The target was a YbaB/EbfC DNA-binding family protein from Knoellia. The site lay mainly on two helical stretches and the residues just beyond them, a surface mixing acidic and neutral polar side chains with small nonpolar patches.

Target sequence: MSAPGSRDGGLEGDIPAQGDLDRAVAKARAAFAWRAEVDSLSGEGVADGVRAEVTGSGGLRALTVPTAACREGGDAVARSIMAAVGEAQRDVSRQIRQSAAATFGEDSGEVTSISSSLATKFGFVE

Starting nanobody (VHH): DVQLVESGGGLVQPGGSLRLSCAASESTSRFNIWAWYRQGPGEQRELVAVINSLGFSNYADSVKGRFTISRDNAKNMVYLLMSNLRPEDTAVYYCNRNSREPWGQGTQVTVSS

A model of the two together, with the target as the first chain:
């Protein structure tokens, strides 16, 4: 009652076909490289002269508020800032989705998952 | 603003080939996403091809297998190689970085039997 006969031919049973392994490695390399691509992205938004930049992770990187925007009062400036940030988040989300579609294919499960994660992260209704 | 100049369009017979070029006023490496769009008569501008900074690309179903997007950041150029052209490919072609203003004037491609 032993299993040594299962190896007598010197062959490894249940080894995936070489083409399957090559595709799996290529997919993993693409995903790794794509993460680096996302880390380098930035989104931009402008509202009422206010300019915002956000990173691929969603953090605010830059904010420019012109003097003219300040003359409209603090509540107006706050609304313009939030609008500019929202635009920047949509812009970077679009870039992330486009890069994912190029990397993984438009109809891939990766693109679907990424789109859902962006919606949750930035509060979009898809 | 990034200014864009498309070129390489023209009149071609069905089955023919063209290579479109896009010159950008700033380094193309500054932007991760480059794309080609087209707009037929009376139609909305549609995405044709996209390429990311890694060189991976994606295409509209109608052009897949016939068109190839590429970029050369050293020359600040983006290209669209079009093969096996069909009359429905007739349009003004534009390059852009993520559908942002300003657009270039575009280059006309006409496929006529």
């Amino acid at each position: 009652m032993s299993a040594p006969g299962s190896r007598d031919g010197g062959l490894e049973g249940d080894i995936p076909a070489q083409g399957d392994l090559d595709r799996a490695v290529a997919k993993a390399r693409a995903a790794f490289a794509w993460r680096a691509e996302v880390d380098s992205l930035s989104g931009e938004g402008v509202a009422d002269g206010v300019r915002a930049e956000v990173t691929g992770s969603g953090g605010l990187r830059a904010l420019t508020v012109p003097t003219a925007a300040c003359r409209e009062g603090g509540d107006a400036v706050a609304r313009s800032i939030m609008a500019a940030v929202g635009e920047a988040q949509r812009d970077v989300s679009r870039q992330i989705r486009q890069s994912a579609a190029a990397t993984f294919g438009e109809d891939s499960g990766e693109v679907t998952s990424i789109s859902s994660s962006l919606a949750t992260k930035f509060g979009f209704v898809e | 603003d990034v200014q864009l100049v498309e070129s390489g369009g023209g009149l071609v017979q069905p089955g023919g080939s063209l290579r479109l070029s896009c010159a950008a006023s700033e380094s193309t490496s500054r932007f991760n996403i480059w794309a080609w769009y087209r707009q037929g008569p009376g139609e909305q501008r549609e995405l044709v091809a996209v390429i990311n900074s890694l060189g991976f690309s994606n295409y509209a179903d109608s052009v897949k297998g016939r068109f190839t997007i590429s970029r050369d950041n050293a020359k600040n150029m983006v290209y669209l190689l079009m093969s096996n052209l069909r009359p429905e490919d007739t349009a003004v072609y534009y390059c852009n970085r993520n559908s942002r203003e300003p657009w270039g004037q575009g280059t006309q491609v006409t496929v006529s039997s």

Residues are numbered sequentially along each chain, without an antibody scheme. Initially, the binder's CDR1 lay between target E37 and Q95, CDR2 reached from target A30 across to E106, and CDR3 met target D91 and E44. All structures and outcomes were computed rather than measured, with each mutation's effect inferred from how favorable the modelled interface appeared. Each design was made from, and compared with, the best so far, called the incumbent.

## Design 1: S53N/F56L

In CDR2, S53 hydrogen-bonded to target E37, and F56 rested against target A30, A102 and T103. Predicted affinity decreased sharply. No reliable binding pose emerged, so contacts could not show which mutation was responsible.

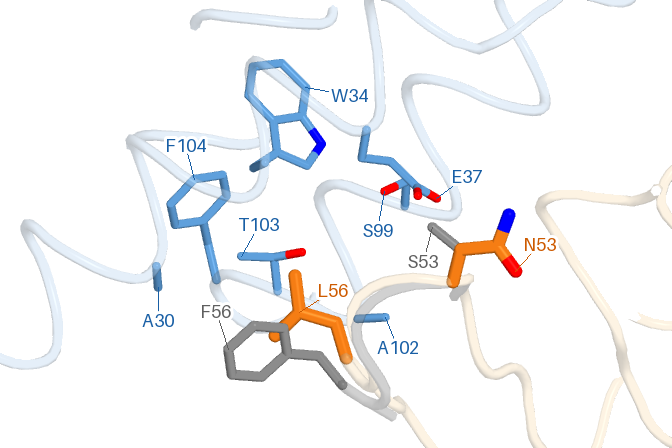
S53N/F56L laid onto the earlier pose, with old side chains gray, new ones orange, and target residues, including A30, E37 and T103, blue. Dashes in these pictures mark polar contacts in a single prediction; the text follows the consensus of the predictions, so the two can differ.

## Design 2: I33T/F56A

I33 in CDR1 touched target Q95 and S99, while the F56 ring covered target A30, A102 and T103. Shrinking both brought a large increase in predicted affinity, and this design became the incumbent.

The binder shifted, placing T33 against target Q98 and S99 and leaving A56 only light contact. Binder F31 gained target E37 and S40, and framework Y37 formed a hydrogen bond to target Q98, although binder N32 lost its bond to target S40. The smaller side chains probably allowed a better overall seating, but their contributions could not be separated.

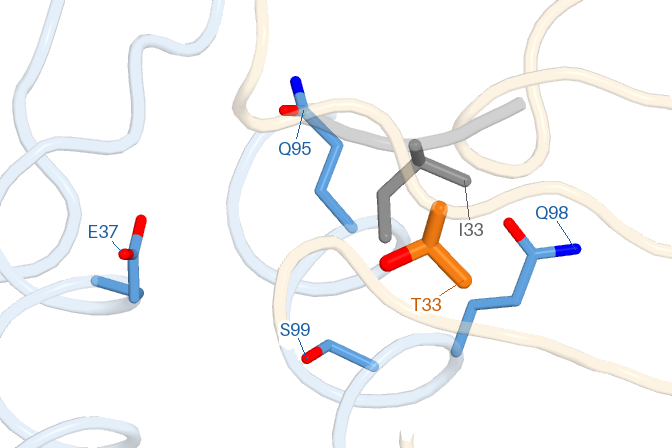
I33T beside target Q95, Q98 and S99.

## Design 3: S57D/S99G

S57 in CDR2 shared a backbone hydrogen bond with target A102. Binder S99, in CDR3, touched target R94 and bonded to target Q98 through both backbone and side chain. Predicted affinity increased, and both mutations were carried forward.

D57 only grazed target A102, G99 kept just the backbone bond, and binder R100 lost a bond to target S42. These thinner contacts did not explain the gain, though glycine may have eased the loop's conformation.

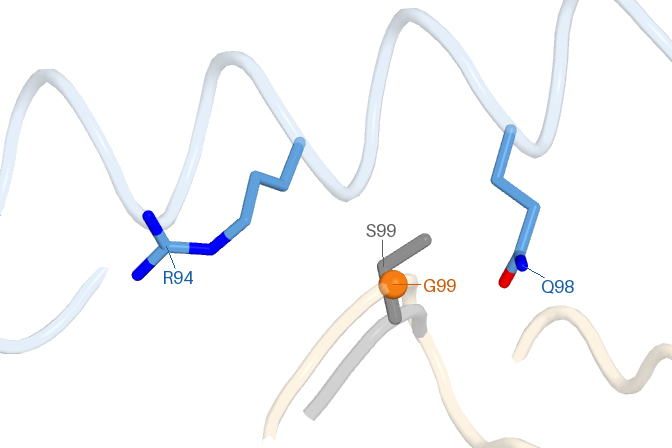
Binder S99G with target R94 and Q98.

## Design 4: A56G/N58L

In CDR2, A56 lay against target T103 in the incumbent, while N58 bonded to the backbone of target A102 and touched G105. The pair caused a steep decrease in predicted affinity.

L58 met target A101, A102 and E106 in a shifted pose. New salt bridges formed, but binder D61 approached the like-charged target E106, and binder T33 and Y37 lost target Q98. Leucine's side chain cannot hydrogen-bond, which may have released an anchor for the earlier pose.

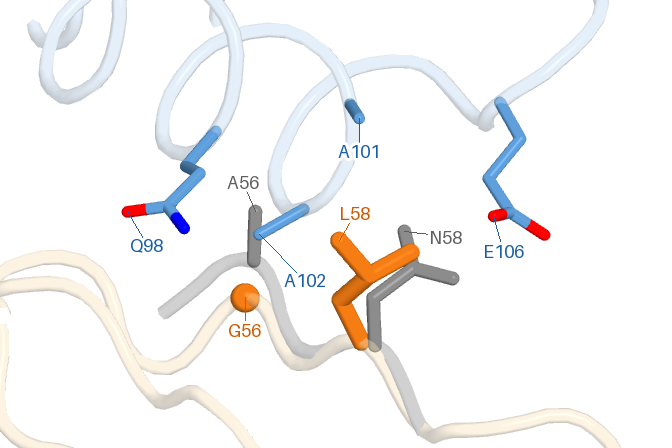
A56G/N58L near target A101, A102 and E106, with the old binder laid onto the new pose.

## Design 5: L54K/G99I

L54 in CDR2 nestled against target A33, W34 and E37, and the G99 backbone bonded to target Q98. Predicted affinity fell greatly, and the binder could not be placed with confidence. A charge on a largely nonpolar patch, or branching in the CDR3 loop, may have been responsible.

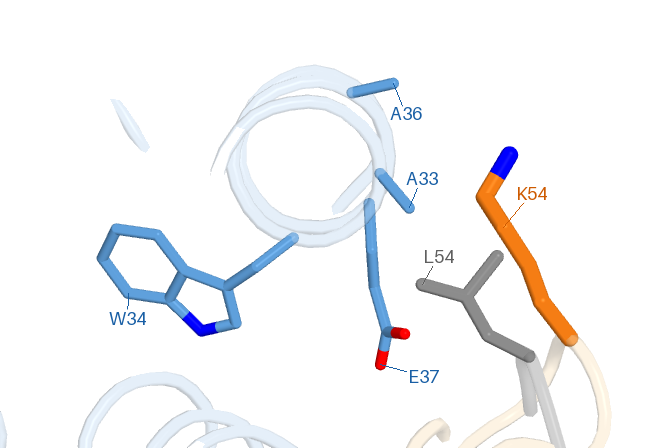
L54K beside target A33, W34 and E37.

## Design 6: F31Y/A56V

F31 in CDR1 contacted target E37 and S40, and A56 contacted target T103. Enlarging both decreased predicted affinity substantially. The pose became uncertain, so crowding by the added hydroxyl or methyl groups remained a conjecture.

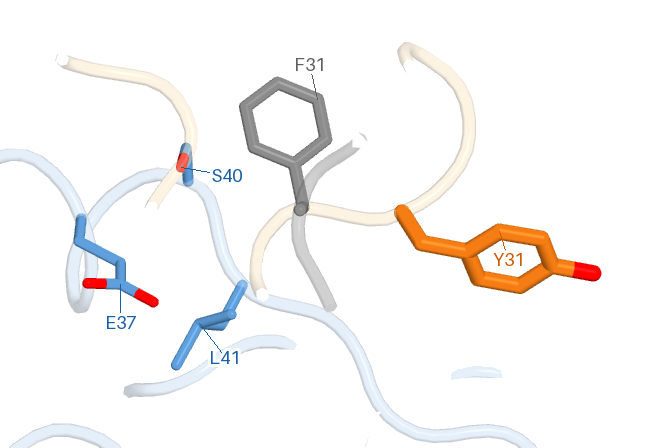
F31Y with target E37, S40 and L41.

## Design 7: N52Q/L54W

N52 in CDR2 hydrogen-bonded to target T103 and to both the backbone and side chain of target S99. Nearby, L54 touched target A33, W34 and E37. A large decrease in predicted affinity followed, with no dependable pose. Glutamine's extra methylene could have misaligned the bonding amide, and tryptophan may have been too bulky.

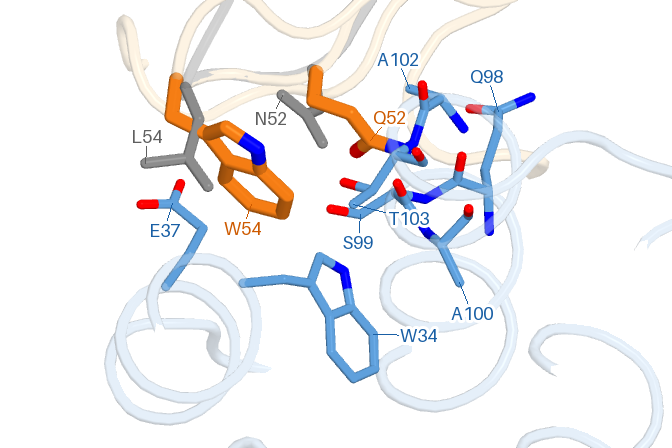
N52Q/L54W laid onto the earlier pose, near target W34, E37, S99 and T103.

## Design 8: F31Y/D57T

F31 lay on target E37 and S40, whereas D57 scarcely reached target A102. Predicted affinity dropped steeply, and the binding geometry was unresolved. Tyrosine at 31 had now appeared in two such designs, which cast suspicion on it without isolating it.

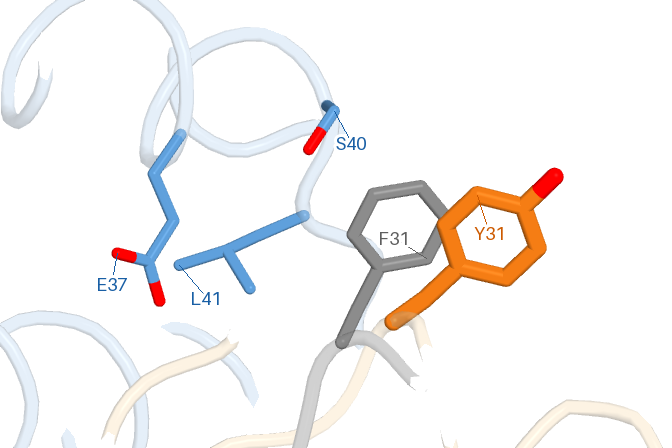
F31Y beside target E37, S40 and L41.

## Design 9: N58Y/G99R

N58 bonded to the backbone of target A102, and G99 used its own backbone to hold target Q98. With large side chains at both positions, predicted affinity decreased greatly. No trustworthy pose remained to distinguish loss of the asparagine's bond from crowding in CDR3.

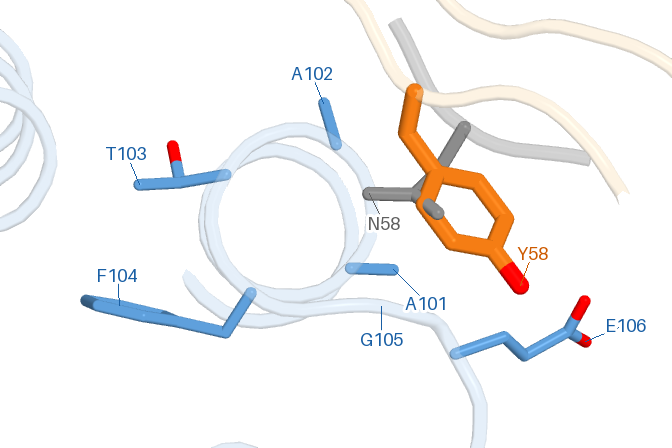
N58Y with target A102, G105 and E106.

## Design 10: T33I/D57S

Two starting residues were restored, replacing T33, which touched target Q98 and S99, and D57, which brushed target A102. The result was a large decrease in predicted affinity.

I33 met target L41, Q95 and S99 as the pose shifted. Binder F31 lost target E37 and S40, and binder Y37 lost its bond to target Q98. Since S57 had been compatible with those contacts in design 2, isoleucine was the likelier cause.

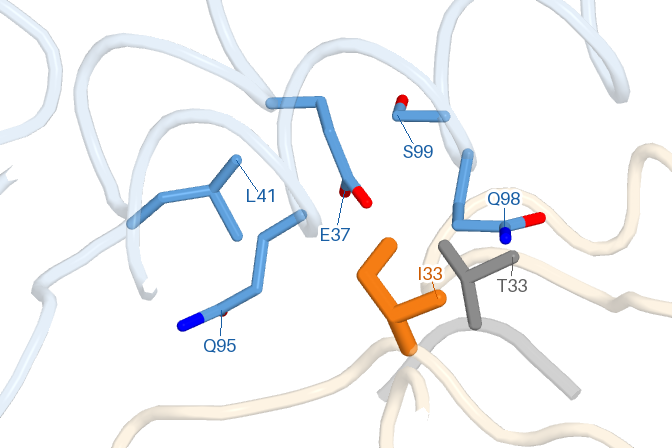
T33I among target L41, Q95, Q98 and S99.

## Design 11: N98D/G99Y

In CDR3, N98 touched target Q95, and both N98 and G99 made backbone bonds to target Q98. Predicted affinity fell far below the incumbent's, leaving no credible pose to inspect. Aspartate might have been repelled by target D91, or tyrosine might have distorted the loop.

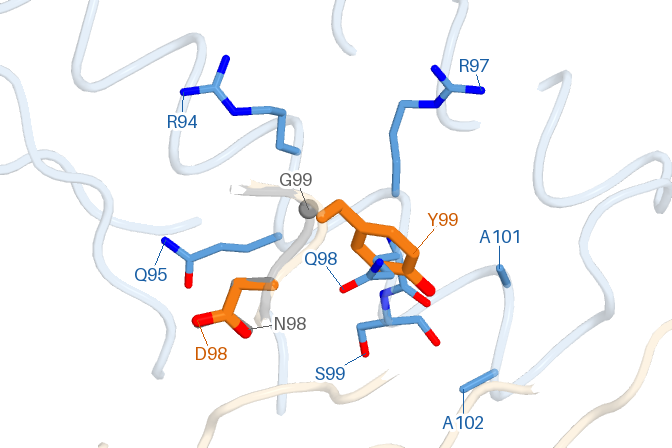
N98D/G99Y laid onto the earlier pose, near target R94, Q95 and Q98.

## Design 12: N96D/R100W

Also in CDR3, N96 hydrogen-bonded to target Q98, and R100 formed a salt bridge with target D91. These mutations strongly decreased predicted affinity. D96 kept the hydrogen bond, but W100 found no stable contact, suggesting that the lost charge pair was the main cost.

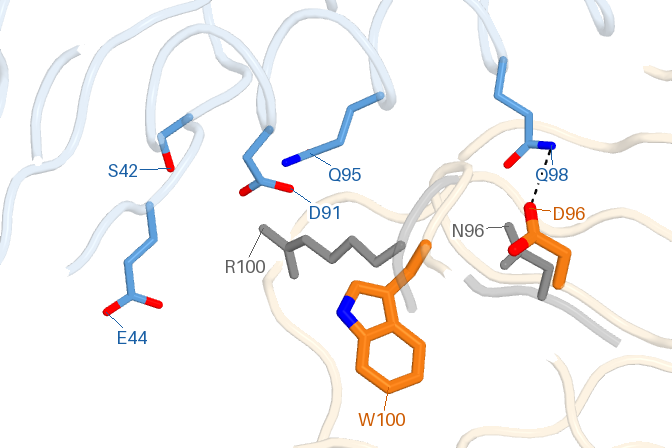
N96D/R100W with target E44, D91 and Q98.

## Design 13: A56M/N98Q

A56 sat against target T103, while binder N98 contacted target Q95 and Q98. Lengthening both produced a sharp decrease in predicted affinity. The complex was too uncertain to reveal why, though either position may have lacked room.

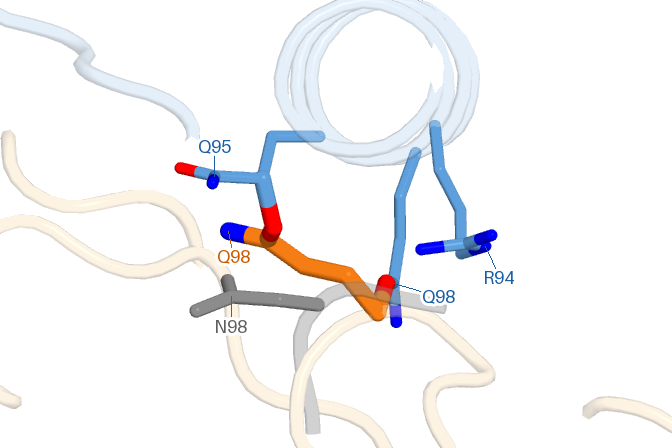
Binder N98Q beside target R94, Q95 and Q98.

## Design 14: N52G/G99D

N52 bonded to target S99 and T103, and G99 to target Q98. Predicted affinity decreased heavily, and no clear pose was found. Glycine could not supply the asparagine's side-chain bonds, a plausible cause, although aspartate at 99 may also have contributed.

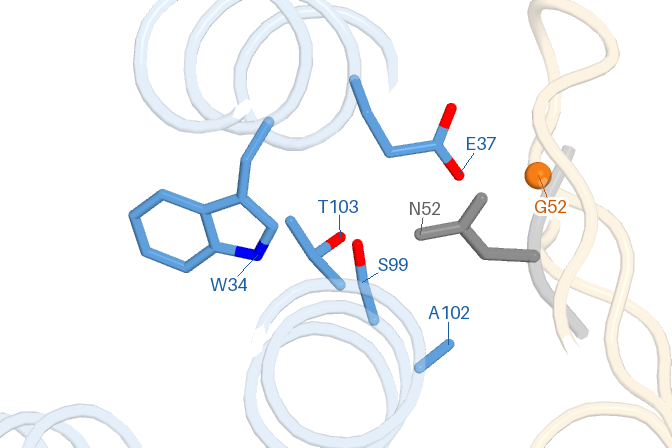
N52G near target S99, A102 and T103.

## Design 15: L54F/R100W

L54 rested on target A33, W34 and E37, and R100 paired with target D91. The two aromatic replacements greatly decreased predicted affinity and left the binder's placement in doubt. Tryptophan could not form the salt bridge, and a rigid ring may have fitted less well than leucine.

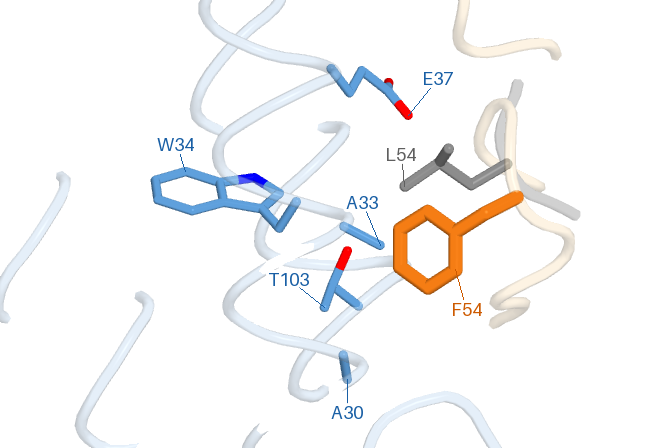
L54F with target A33, W34 and E37.

## Design 16: F31L/D57T

F31 contacted target E37 and S40, while D57 skimmed target A102. Predicted affinity increased, making this design the incumbent.

L31 touched target S40 alone, and T57 remained peripheral. Design 8 differed only in having tyrosine at 31, so leucine was clearly preferred to tyrosine there, perhaps for its smaller size. The gain over the previous incumbent could have come from either mutation.

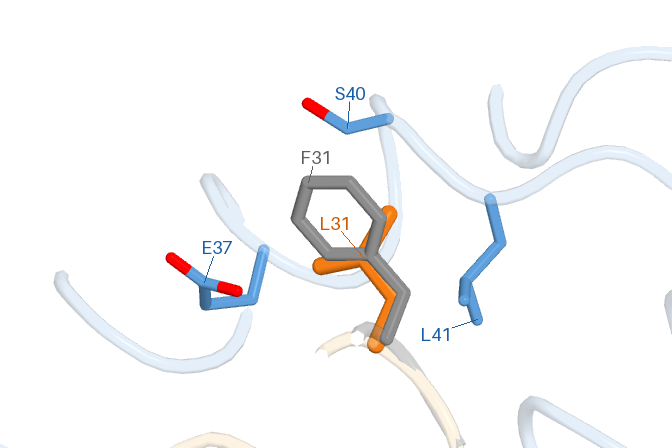
F31L beside target E37, S40 and L41.

## Design 17: I51L/N98Y

I51 in CDR2 made marginal contact with target A102, and binder N98 engaged target Q95 and Q98. Predicted affinity showed a large decrease, with no convincing pose. A bulky ring may have disturbed CDR3, but an effect of L51 could not be excluded.

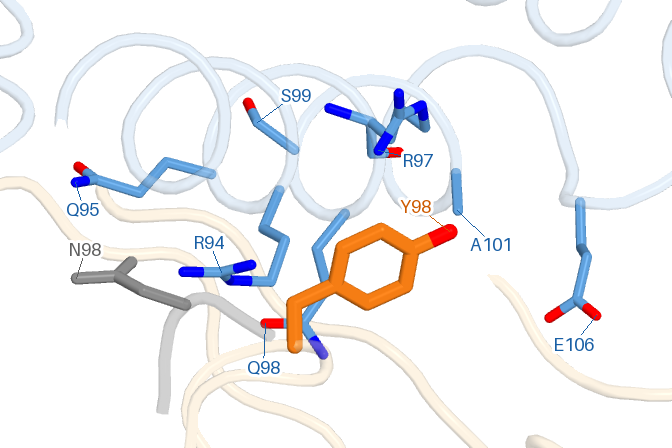
N98Y laid onto the earlier pose, near target R94, Q95 and Q98.

## What the target wanted

Design 16 was the best overall, with a confidently modelled interface and predicted affinity far above that of the start, from which it differed by F31L/I33T/F56A/S57T/S99G.

Final sequence: DVQLVESGGGLVQPGGSLRLSCAASESTSRLNTWAWYRQGPGEQRELVAVINSLGATNYADSVKGRFTISRDNAKNMVYLLMSNLRPEDTAVYYCNRNGREPWGQGTQVTVSS

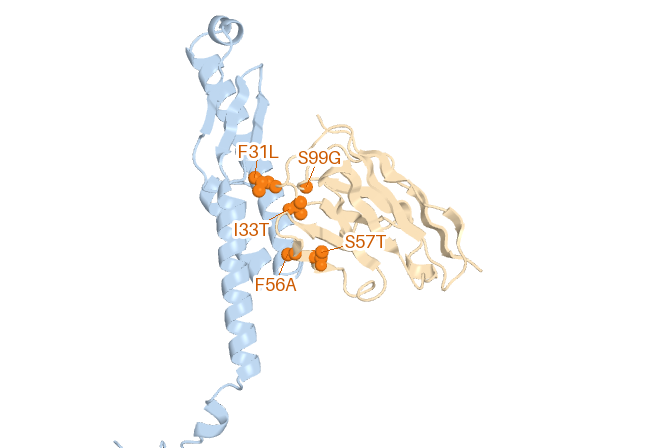
The final complex, with the target pale blue, the binder pale orange, and side chains that differ from the start as orange spheres.

The predictions favored compact polar groups at the center of the interface. Target Q98 gathered hydrogen bonds from binder Y37, N96 and the backbone of N98 and G99, with T33 alongside. Binder asparagines 52 and 58 held target S99, A102 and T103. The acidic residues had complementary partners: binder R30 and S53 for target E37, and binder R100 for target D91. Nonpolar contact came from moderate aliphatic side chains, notably binder L31 on target S40 and binder L54 on target A33 and W34.

The predictions also favored threonine at binder position 33, alanine at 56 and glycine at 99, while the peripheral position 57 accepted several residues. They argued against tyrosine at 31, aromatic or positively charged residues at 54, added bulk at 56, 98 or 99, and replacement of N52, N58 or R100. Because mutations came in pairs, most of these preferences remained inferences, with leucine over tyrosine at 31 the most directly supported.